# Mutating an antibody Fv against a YcgL domain-containing protein

The target is a YcgL domain-containing protein from a Halieaceae bacterium.

Target sequence: MSECEPIEVDIYKTARRAETFLFVPAGVSPDAWPDGLADTFSPAERVMGLTLTAQQPLAAQPATEVMAAIKERGYFLQLPPNPISAVSPEESAEC

Starting heavy and light chains, each numbered sequentially: VH: QVQLVESGGGVVQPGGSLRLSCAASGFFFLLSAMHWVRQVPGKGLEWVAIIYPLGSMIYYADSVQGRFTISRDNSKKTLFLRMNSLRAEDTAVYYCAKQRYVGSSFAYWGQGTLVTVSS VL: DIQMTQSPSTLSASVGDRVTITCRASQGISNYLAWYQQKPGKAPKLLIYKASTLESGVPSRFSGSGSGTEFTLTITSLQPEDFATYYCQQNYSFWTFGQGTKVEIK

In silico complex, binder last:
Amino acid sequence: MSECEPIEVDIYKTARRAETFLFVPAGVSPDAWPDGLADTFSPAERVMGLTLTAQQPLAAQPATEVMAAIKERGYFLQLPPNPISAVSPEESAEC
Amino acid sequence: QVQLVESGGGVVQPGGSLRLSCAASGFFFLLSAMHWVRQVPGKGLEWVAIIYPLGSMIYYADSVQGRFTISRDNSKKTLFLRMNSLRAEDTAVYYCAKQRYVGSSFAYWGQGTLVTVSS
Amino acid sequence: DIQMTQSPSTLSASVGDRVTITCRASQGISNYLAWYQQKPGKAPKLLIYKASTLESGVPSRFSGSGSGTEFTLTITSLQPEDFATYYCQQNYSFWTFGQGTKVEIK
Repeated sequence: MSECEPIEVDIYKTARRAETFLFVPAGVSPDAWPDGLADTFSPAERVMGLTLTAQQPLAAQPATEVMAAIKERGYFLQLPPNPISAVSPEESAEC
Repeated sequence: QVQLVESGGGVVQPGGSLRLSCAASGFFFLLSAMHWVRQVPGKGLEWVAIIYPLGSMIYYADSVQGRFTISRDNSKKTLFLRMNSLRAEDTAVYYCAKQRYVGSSFAYWGQGTLVTVSS
Repeated sequence: DIQMTQSPSTLSASVGDRVTITCRASQGISNYLAWYQQKPGKAPKLLIYKASTLESGVPSRFSGSGSGTEFTLTITSLQPEDFATYYCQQNYSFWTFGQGTKVEIK
């Protein structure tokens, strides 16, 4: 098992999207977010920062899934899970 | 280490009210949905309620809808259950519980607090 | 509303026995099924999730199988610490538990 490099992240919320969290690399301001994201996620409020590692327990999905999304597209959008069609996320092995 | 500690259980008469608390530590409480699950002594388990991380999405079991209120204080890392109009069938051990992540099963449980509704 | 029915309600067994517990769902739940063990005065302990995935730290003598509507928990060589009550639980749509199966010493 190889270790993934840690990622420093900032986590945001918005009143426009109930129970939705946006994970971005630390220090990336809203005006630098990928096209379309700022339009649907503004005004944004920073909730917290954290150092994200593959072993970090998260509330909604494995940390490796968040890390892979940030690597691939520069952010991860955590939607509120739907209890009517709840689905267990599959464990990701990639960073 | 994830820790969940319930308190506030006791004996109450039918029609009465009670508030349960669950102190949480060892995880990012602000990012976690939290649950209450109850167990009638000597009988099975029943899911009671879920509250989402920001407190804006909440669901109840039909058996408690309109009588129970789940809430959270994220600054104090505390989950609450306000129980009103209590009935004999609400007598149970009440657990706070947490999934590891969405769609997973209840990996973390507190020790439970007993609520007895009797005259 | 998804109902979960366990059988048997009570099971008498000896150390070393192979034990099988069945759980049926009132509708298809794919593999969104967990098994819990509970000892008196303790909270439930997660054993298996996604029907067949063993929780970390759970002995390999425990296994789960099934999908859709019928699921099985198997203990291949019962140990003294396995005398407990076992619950299945679906998480396909909300959360509902079976009524439990008590495994007791013969």

Nothing here has been tested at the bench; the structures and all effects on binding are a model's predictions.

## Heavy Y101V

Suppose someone claims that heavy Y101V impairs predicted recognition of the target. True? Not true; predicted recognition stays steady.

In the starting design, our first baseline, this CDR-H3 tyrosine lies against target A60, Q61, P62 and P89 and hydrogen bonds to target E91. Valine keeps the contacts with target A60 through P62 but no longer reaches the others. The pose shifts, and new contacts, including a hydrogen bond from the heavy L31 backbone to target Q78, may offset the loss. The baseline stays.

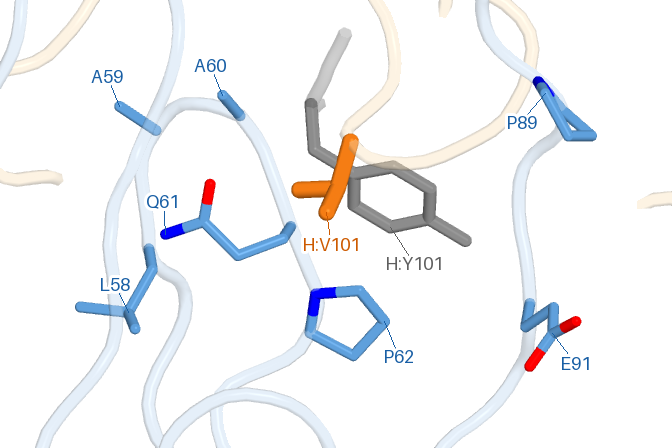
Heavy Y101V near target A60, Q61, P62, P89 and E91, with the old side chain gray, the new one orange and target residues blue. Throughout, dashed lines are the polar contacts of just the one model drawn; only those that persist from model to model count as bonds in the text.

## Light K50R

Would light K50R leave the Fv binding any differently from the baseline in the model? No, essentially no differently.

The CDR-L2 lysine only grazes target S88 and P89, whereas arginine forms a salt bridge with target E90. Why no reward? Near the target's C-terminus, a charge pair may be so exposed that it offers little over contact with water. We keep lysine.

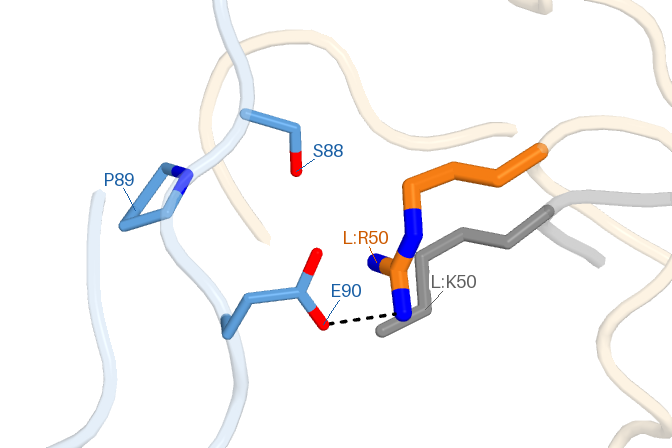
Light K50R beside target S88, P89 and E90.

## Heavy G103A

Does the heavy G103A variant gain or lose predicted affinity? Neither; predicted affinity is essentially unchanged.

The backbone of this CDR-H3 glycine hydrogen bonds to target S88. Alanine holds no lasting contact, and heavy L31 and V102 also let go of target M48 and P81, respectively. These contacts do not explain the even result, though it suggests the bond to target S88 is dispensable. Glycine stays.

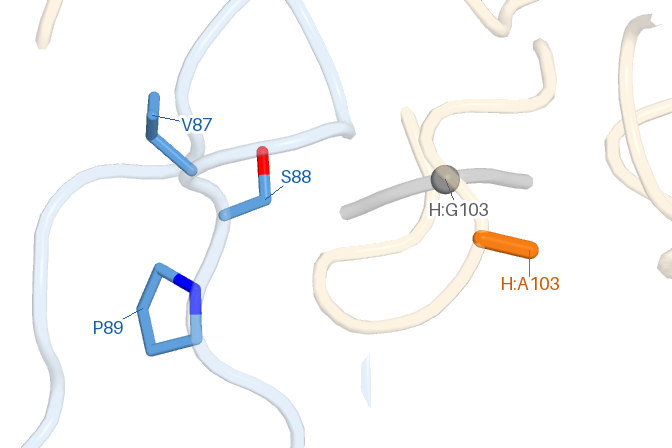
Heavy G103A with target V87, S88 and P89.

## Light S93E

Is it true that light S93E would impair recognition in the model? No; predicted recognition holds steady.

Serine in CDR-L3 rests against target I84 and hydrogen bonds to its backbone. Glutamate keeps the packing but, lacking a hydroxyl to donate, gives up the bond. Apparently neither that bond nor the added charge matters much, and the baseline is unchanged.

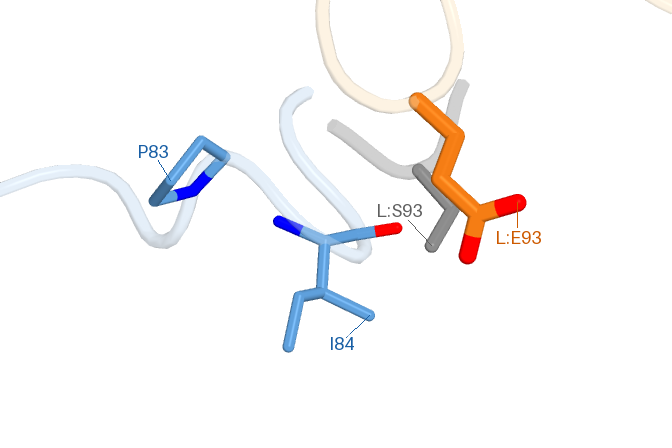
Light S93E next to target P83 and I84.

## Heavy Y52N

Would heavy Y52N change how the Fv is predicted to bind? Yes, it is predicted to bind far more weakly.

This CDR-H2 tyrosine lies against target E19, P80 and P81 and hydrogen bonds to the backbone of target P81. With asparagine, the model cannot settle on a reliable complex. Aromatic rings pair well with prolines, and a short amide probably replaces neither that surface nor the hydroxyl's reach. We keep tyrosine.

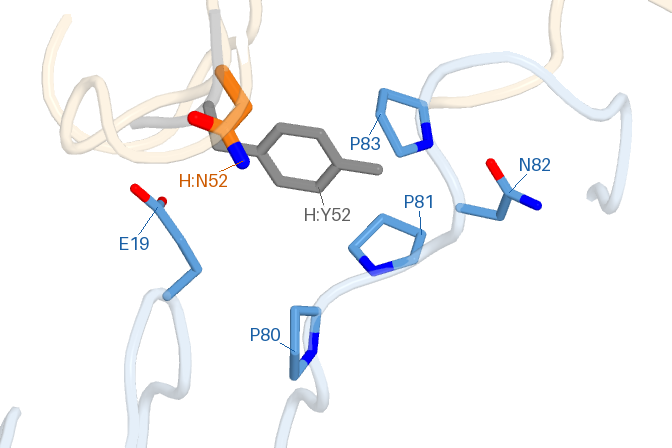
Heavy Y52N among target E19, P80, P81, N82 and P83.

## Heavy F28L

Tell me, does heavy F28L gain or lose affinity in the prediction? It gains predicted affinity.

Phenylalanine in CDR-H1 touches target M48, L50 and Q56, while leucine is seen only against target L50. A shorter contact list does not explain the gain. Perhaps a smaller, more flexible hydrophobic side chain sits more comfortably on this nonpolar strand. The heavy F28L design becomes the baseline.

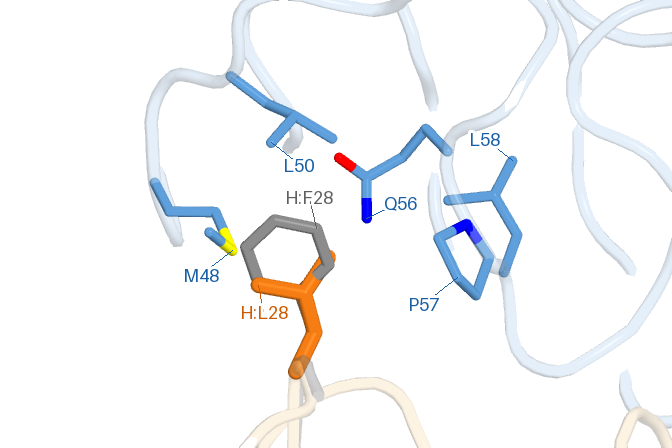
Heavy F28L near target M48, L50 and Q56.

## Light Y92T

True or false: light Y92T would impair predicted recognition? False; it stays about level in the model.

This CDR-L3 tyrosine makes a backbone-to-backbone hydrogen bond with target A86. Threonine loses it and merely brushes target P83 through A86. Neither the ring nor that bond seems to bear much load. The mutation is not carried forward.

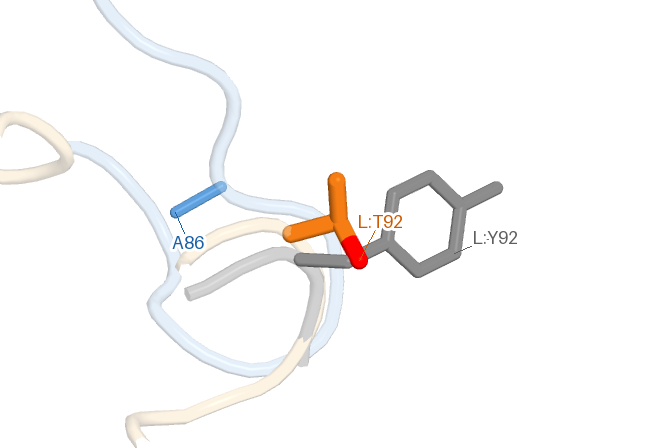
Light Y92T beside target A86.

## Light Y32H and light S93K

Would light Y32H and S93K together make the modelled binding any different? No, hardly at all.

In this baseline, light Y32 in CDR-L1 leans on target A86 and hydrogen bonds to its backbone; histidine touches target V87 instead. Lysine at light 93 behaves as glutamate did, staying against target I84 without serine's hydrogen bond. This stretch of target loop looks tolerant, although opposing effects could hide within a pair. Neither mutation is kept.

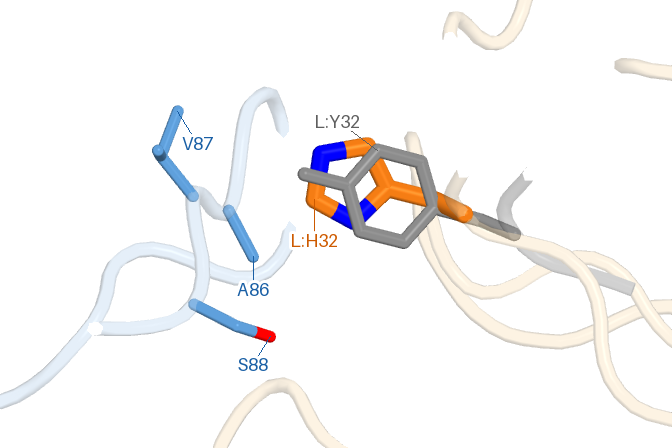
Light Y32H with target A86, V87 and S88.

## Heavy A33I and heavy Y101V

Does a variant carrying heavy A33I and Y101V gain or lose predicted affinity? It gains, by a large margin in the model.

Heavy A33 in CDR-H1 scarcely reaches target A59, whereas isoleucine packs against both target A59 and P81, plausibly filling a nonpolar gap. Heavy Y101, which in this baseline lies only on target A60, gives way to a valine running along target L58 through Q61.

The neighbors rearrange too. Heavy V102 loses its backbone bond to target A59 and its contact with target P81, while heavy L31 gains a backbone bond to target A59. Heavy R100 forms a salt bridge with target E91, which heavy V102 now touches.

Which mutation earns the credit? Heavy Y101V alone made little difference, so it is tempting to pick isoleucine. But that step used an earlier baseline, and heavy A33I is never tried alone. The credit goes to the pair, and both join the new baseline.

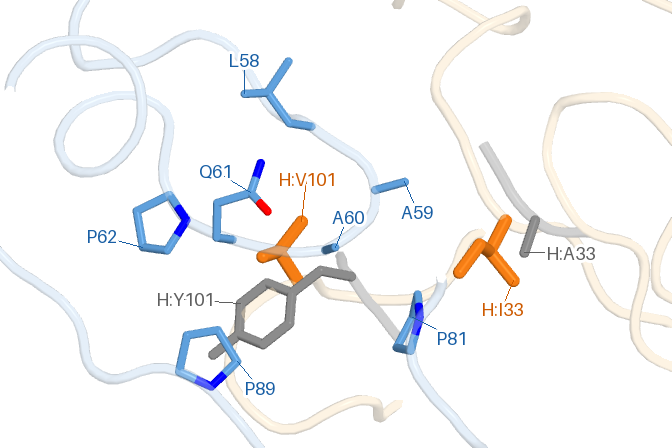
Heavy A33I and Y101V around target L58, A59, A60, Q61 and P81.

## Heavy L31V and heavy Y59F

The claim this time is that heavy L31V with Y59F would impair recognition. True? True, predicted recognition is severely impaired.

Heavy L31 in CDR-H1 packs against target I11 and M48. The shorter valine keeps the backbone bond to target A59 but loses that packing. In CDR-H2, phenylalanine at heavy 59 meets target P83 just as tyrosine does. Farther away, CDR-H3 loses contacts with target S88 and E91.

Lost hydrophobic reach at heavy 31 is a plausible cause, but this step cannot separate it from the missing hydroxyl at heavy 59. We drop both mutations.

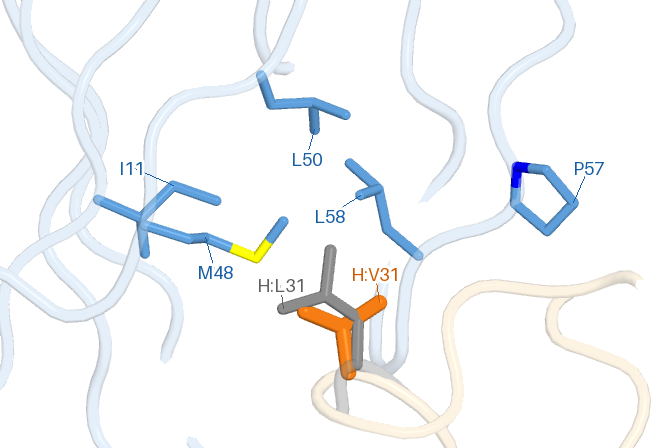
Heavy L31V near target I11, M48, L50 and L58.

## Heavy P53R

Would heavy P53R leave the Fv binding differently from the baseline in the model? Yes, far more weakly.

Proline in CDR-H2 sits against target F21. Arginine keeps that contact, reaches target A59, and hydrogen bonds to target Q78 and, through its backbone, to target E19. Yet heavy L31 loses its bond to target A59, and CDR-H3 loses its links to target S88 and E91. A long side chain may crowd this spot, and proline's rigidity may help shape the loop. Proline stays.

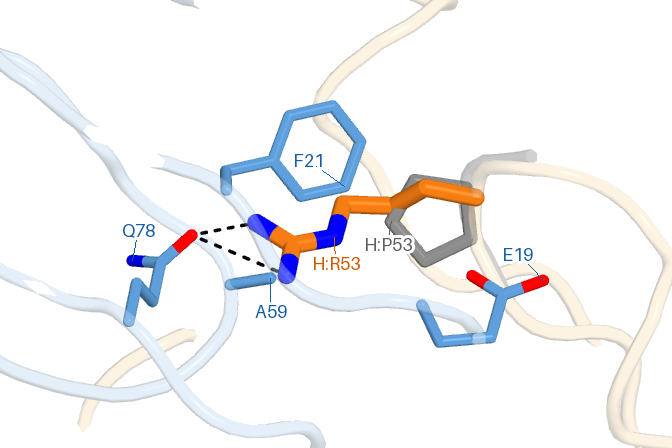
Heavy P53R among target E19, F21, A59 and Q78.

## Heavy P53F

And heavy P53F: does it gain or lose predicted affinity? It loses predicted affinity, plainly, though less than with arginine.

Where proline meets only target F21, phenylalanine also touches target A59 and P81 and makes a backbone bond to target E19. Meanwhile heavy L28 comes away from target M48 and Q56, and heavy L31 from target M48. Charge cannot be the whole problem, then. Both replacements add contacts locally and cost contacts elsewhere, suggesting that a compact, rigid residue fits best. The baseline holds.

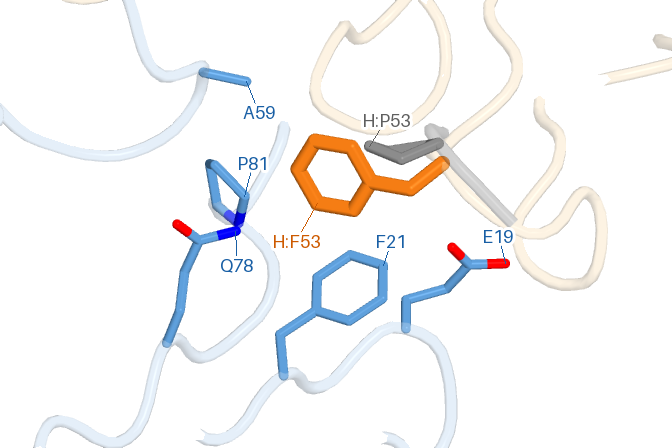
Heavy P53F among target E19, F21, A59 and P81.

## Heavy G55F

Is it right to expect heavy G55F to impair recognition? Yes; predicted recognition is greatly impaired.

The backbone of this CDR-H2 glycine hydrogen bonds to target E19. With phenylalanine, no dependable pose emerges. Glycine can adopt backbone angles that other residues resist and needs almost no room, so a ring may distort the turn or collide with the target loop. We keep glycine.

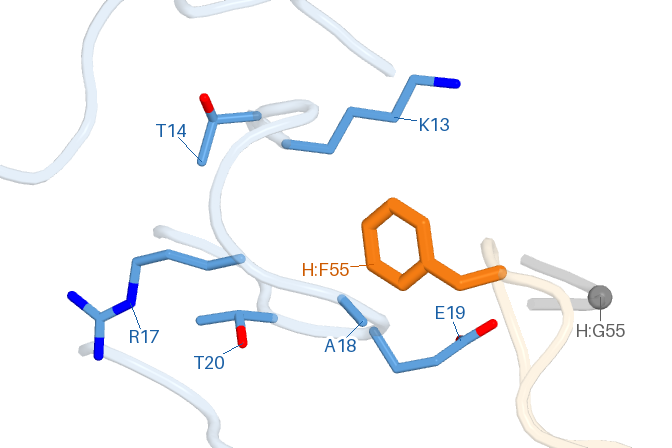
Heavy G55F, laid onto the baseline's pose, near target K13, R17, A18 and E19.

## Light S93D

Would light S93D alter the predicted binding? No, not appreciably.

By now the serine only skims target P83 and I84, and aspartate does the same. Light Y92 loses its backbone bond to target A86 at no evident cost. With glutamate and lysine also tolerated, light 93 appears indifferent to charge. Serine remains.

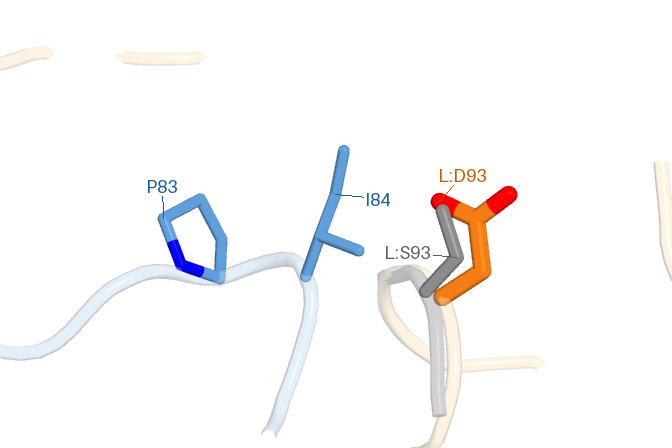
Light S93D beside target P83 and I84.

## Heavy L54T and heavy M57S

Tell me whether heavy L54T with M57S gains or loses affinity in the model. It loses a great deal of predicted affinity.

Heavy L54 nestles against target K13, E19 and F21, with a backbone bond to target E19, while heavy M57 bridges target E19 and P80. With both CDR-H2 residues made small and polar, the model finds no trustworthy placement for the Fv. Losing nonpolar cover around target E19 is a likely reason, though we cannot apportion it between the mutations. Neither is kept.

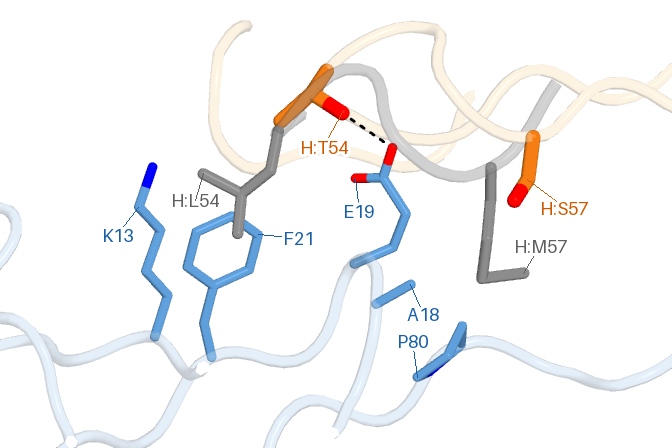
Heavy L54T and M57S around target K13, E19, F21 and P80.

## Heavy R100Y

Someone says heavy R100Y would impair predicted recognition. True? Not true; predicted recognition improves.

This CDR-H3 arginine forms a salt bridge with target E91, and tyrosine makes no persistent target contact. Also gone are the hydrogen bond from light Y49 to target E91, the backbone bond from heavy L31 to target A59, and the contact of heavy L28 with target Q56.

The contacts leave this gain unexplained; tyrosine might support the loop from within the antibody. As with light K50R, a salt bridge to the target's acidic tail proves a poor guide. Heavy R100Y enters the baseline.

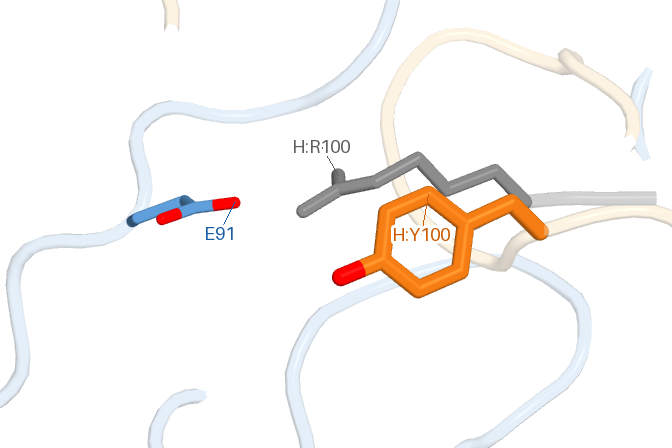
Heavy R100Y with target E91.

## Heavy L54W

Would heavy L54W leave modelled binding any different from the baseline's? Yes, much weaker.

Tryptophan retains leucine's contacts with target K13, E19 and F21 and its backbone bond, and spreads onto target T14, R17 and A18. More contact need not mean better fit: the bulky ring may strain this target loop. Threonine also fared poorly here, albeit alongside another mutation, so a medium hydrophobic side chain seems the best match. Leucine stays.

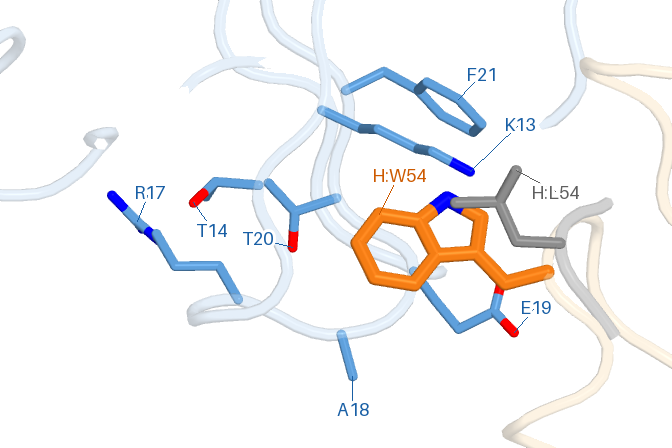
Heavy L54W against target K13, T14, R17, A18, E19 and F21.

## Light Y92K

Does the light Y92K variant gain or lose predicted affinity? Neither; the prediction is about the same.

Tyrosine's backbone bond now goes to target S85. Lysine keeps it, packs against that serine and adds a side-chain hydrogen bond to its backbone, while light Y32 picks up a bond to the backbone of target V87. As with threonine, rearranging these probably exposed contacts seems to matter little. The baseline stands.

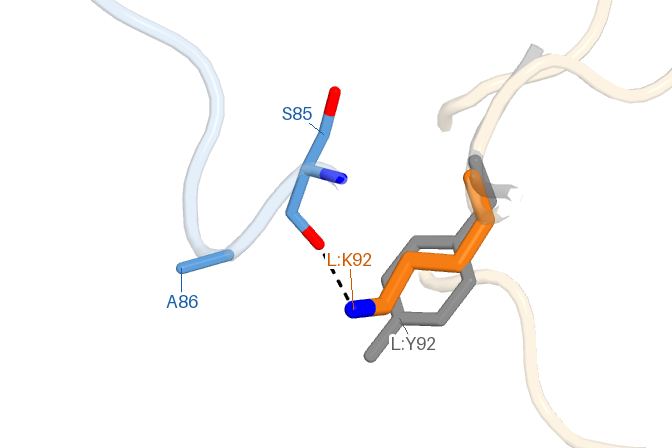
Light Y92K beside target S85 and A86.

## What does this target want from a binder?

The best design carries heavy F28L, A33I, R100Y and Y101V. It is predicted to bind far better than the start, and the model is confident in its interface.

Final sequences: VH: QVQLVESGGGVVQPGGSLRLSCAASGFLFLLSIMHWVRQVPGKGLEWVAIIYPLGSMIYYADSVQGRFTISRDNSKKTLFLRMNSLRAEDTAVYYCAKQYVVGSSFAYWGQGTLVTVSS VL: DIQMTQSPSTLSASVGDRVTITCRASQGISNYLAWYQQKPGKAPKLLIYKASTLESGVPSRFSGSGSGTEFTLTITSLQPEDFATYYCQQNYSFWTFGQGTKVEIK

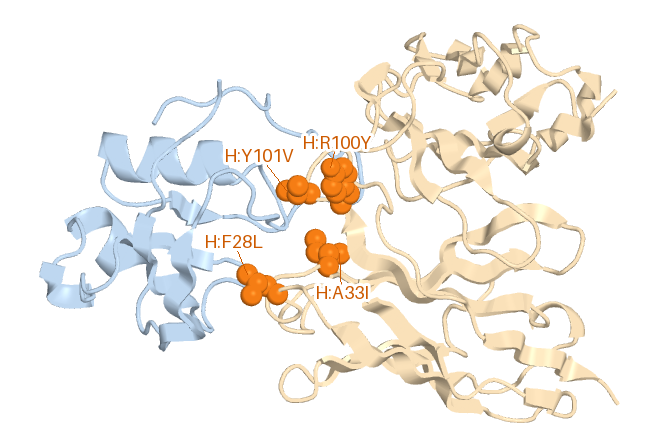
The whole final complex, with the target pale blue, the binder pale orange and the side chains that differ from the start as orange spheres.

Above all, the predictions favor a closely fitted CDR-H2 around target E19, F21, P80 and P81. That means tyrosine at heavy 52, compact proline at heavy 53, leucine at heavy 54 and glycine at heavy 55, with the loop's backbone hydrogen bonding to target E19. Methionine at heavy 57 is worth keeping too, though it was only changed in a pair.

Around that core, they favor medium-sized aliphatic side chains: leucines at heavy 28 and, less certainly, heavy 31 on the patch formed by target F21, M48 and L50, and isoleucine at heavy 33 together with valine at heavy 101 around target A59. Tyrosine is preferred to arginine at heavy 100, for reasons the contacts do not reveal.

Light 32, 50, 92 and 93 tolerate the changes tried but offer no gain. Heavy Y59 and light F94 and W95 cover target P83, though their individual importance is untested.

The predictions argue against adding bulk at heavy 53 through 55, swapping the large side chains of CDR-H2 for small polar ones, and chasing salt bridges to target E90 or E91. On this target, they reward fit more than a longer list of contacts.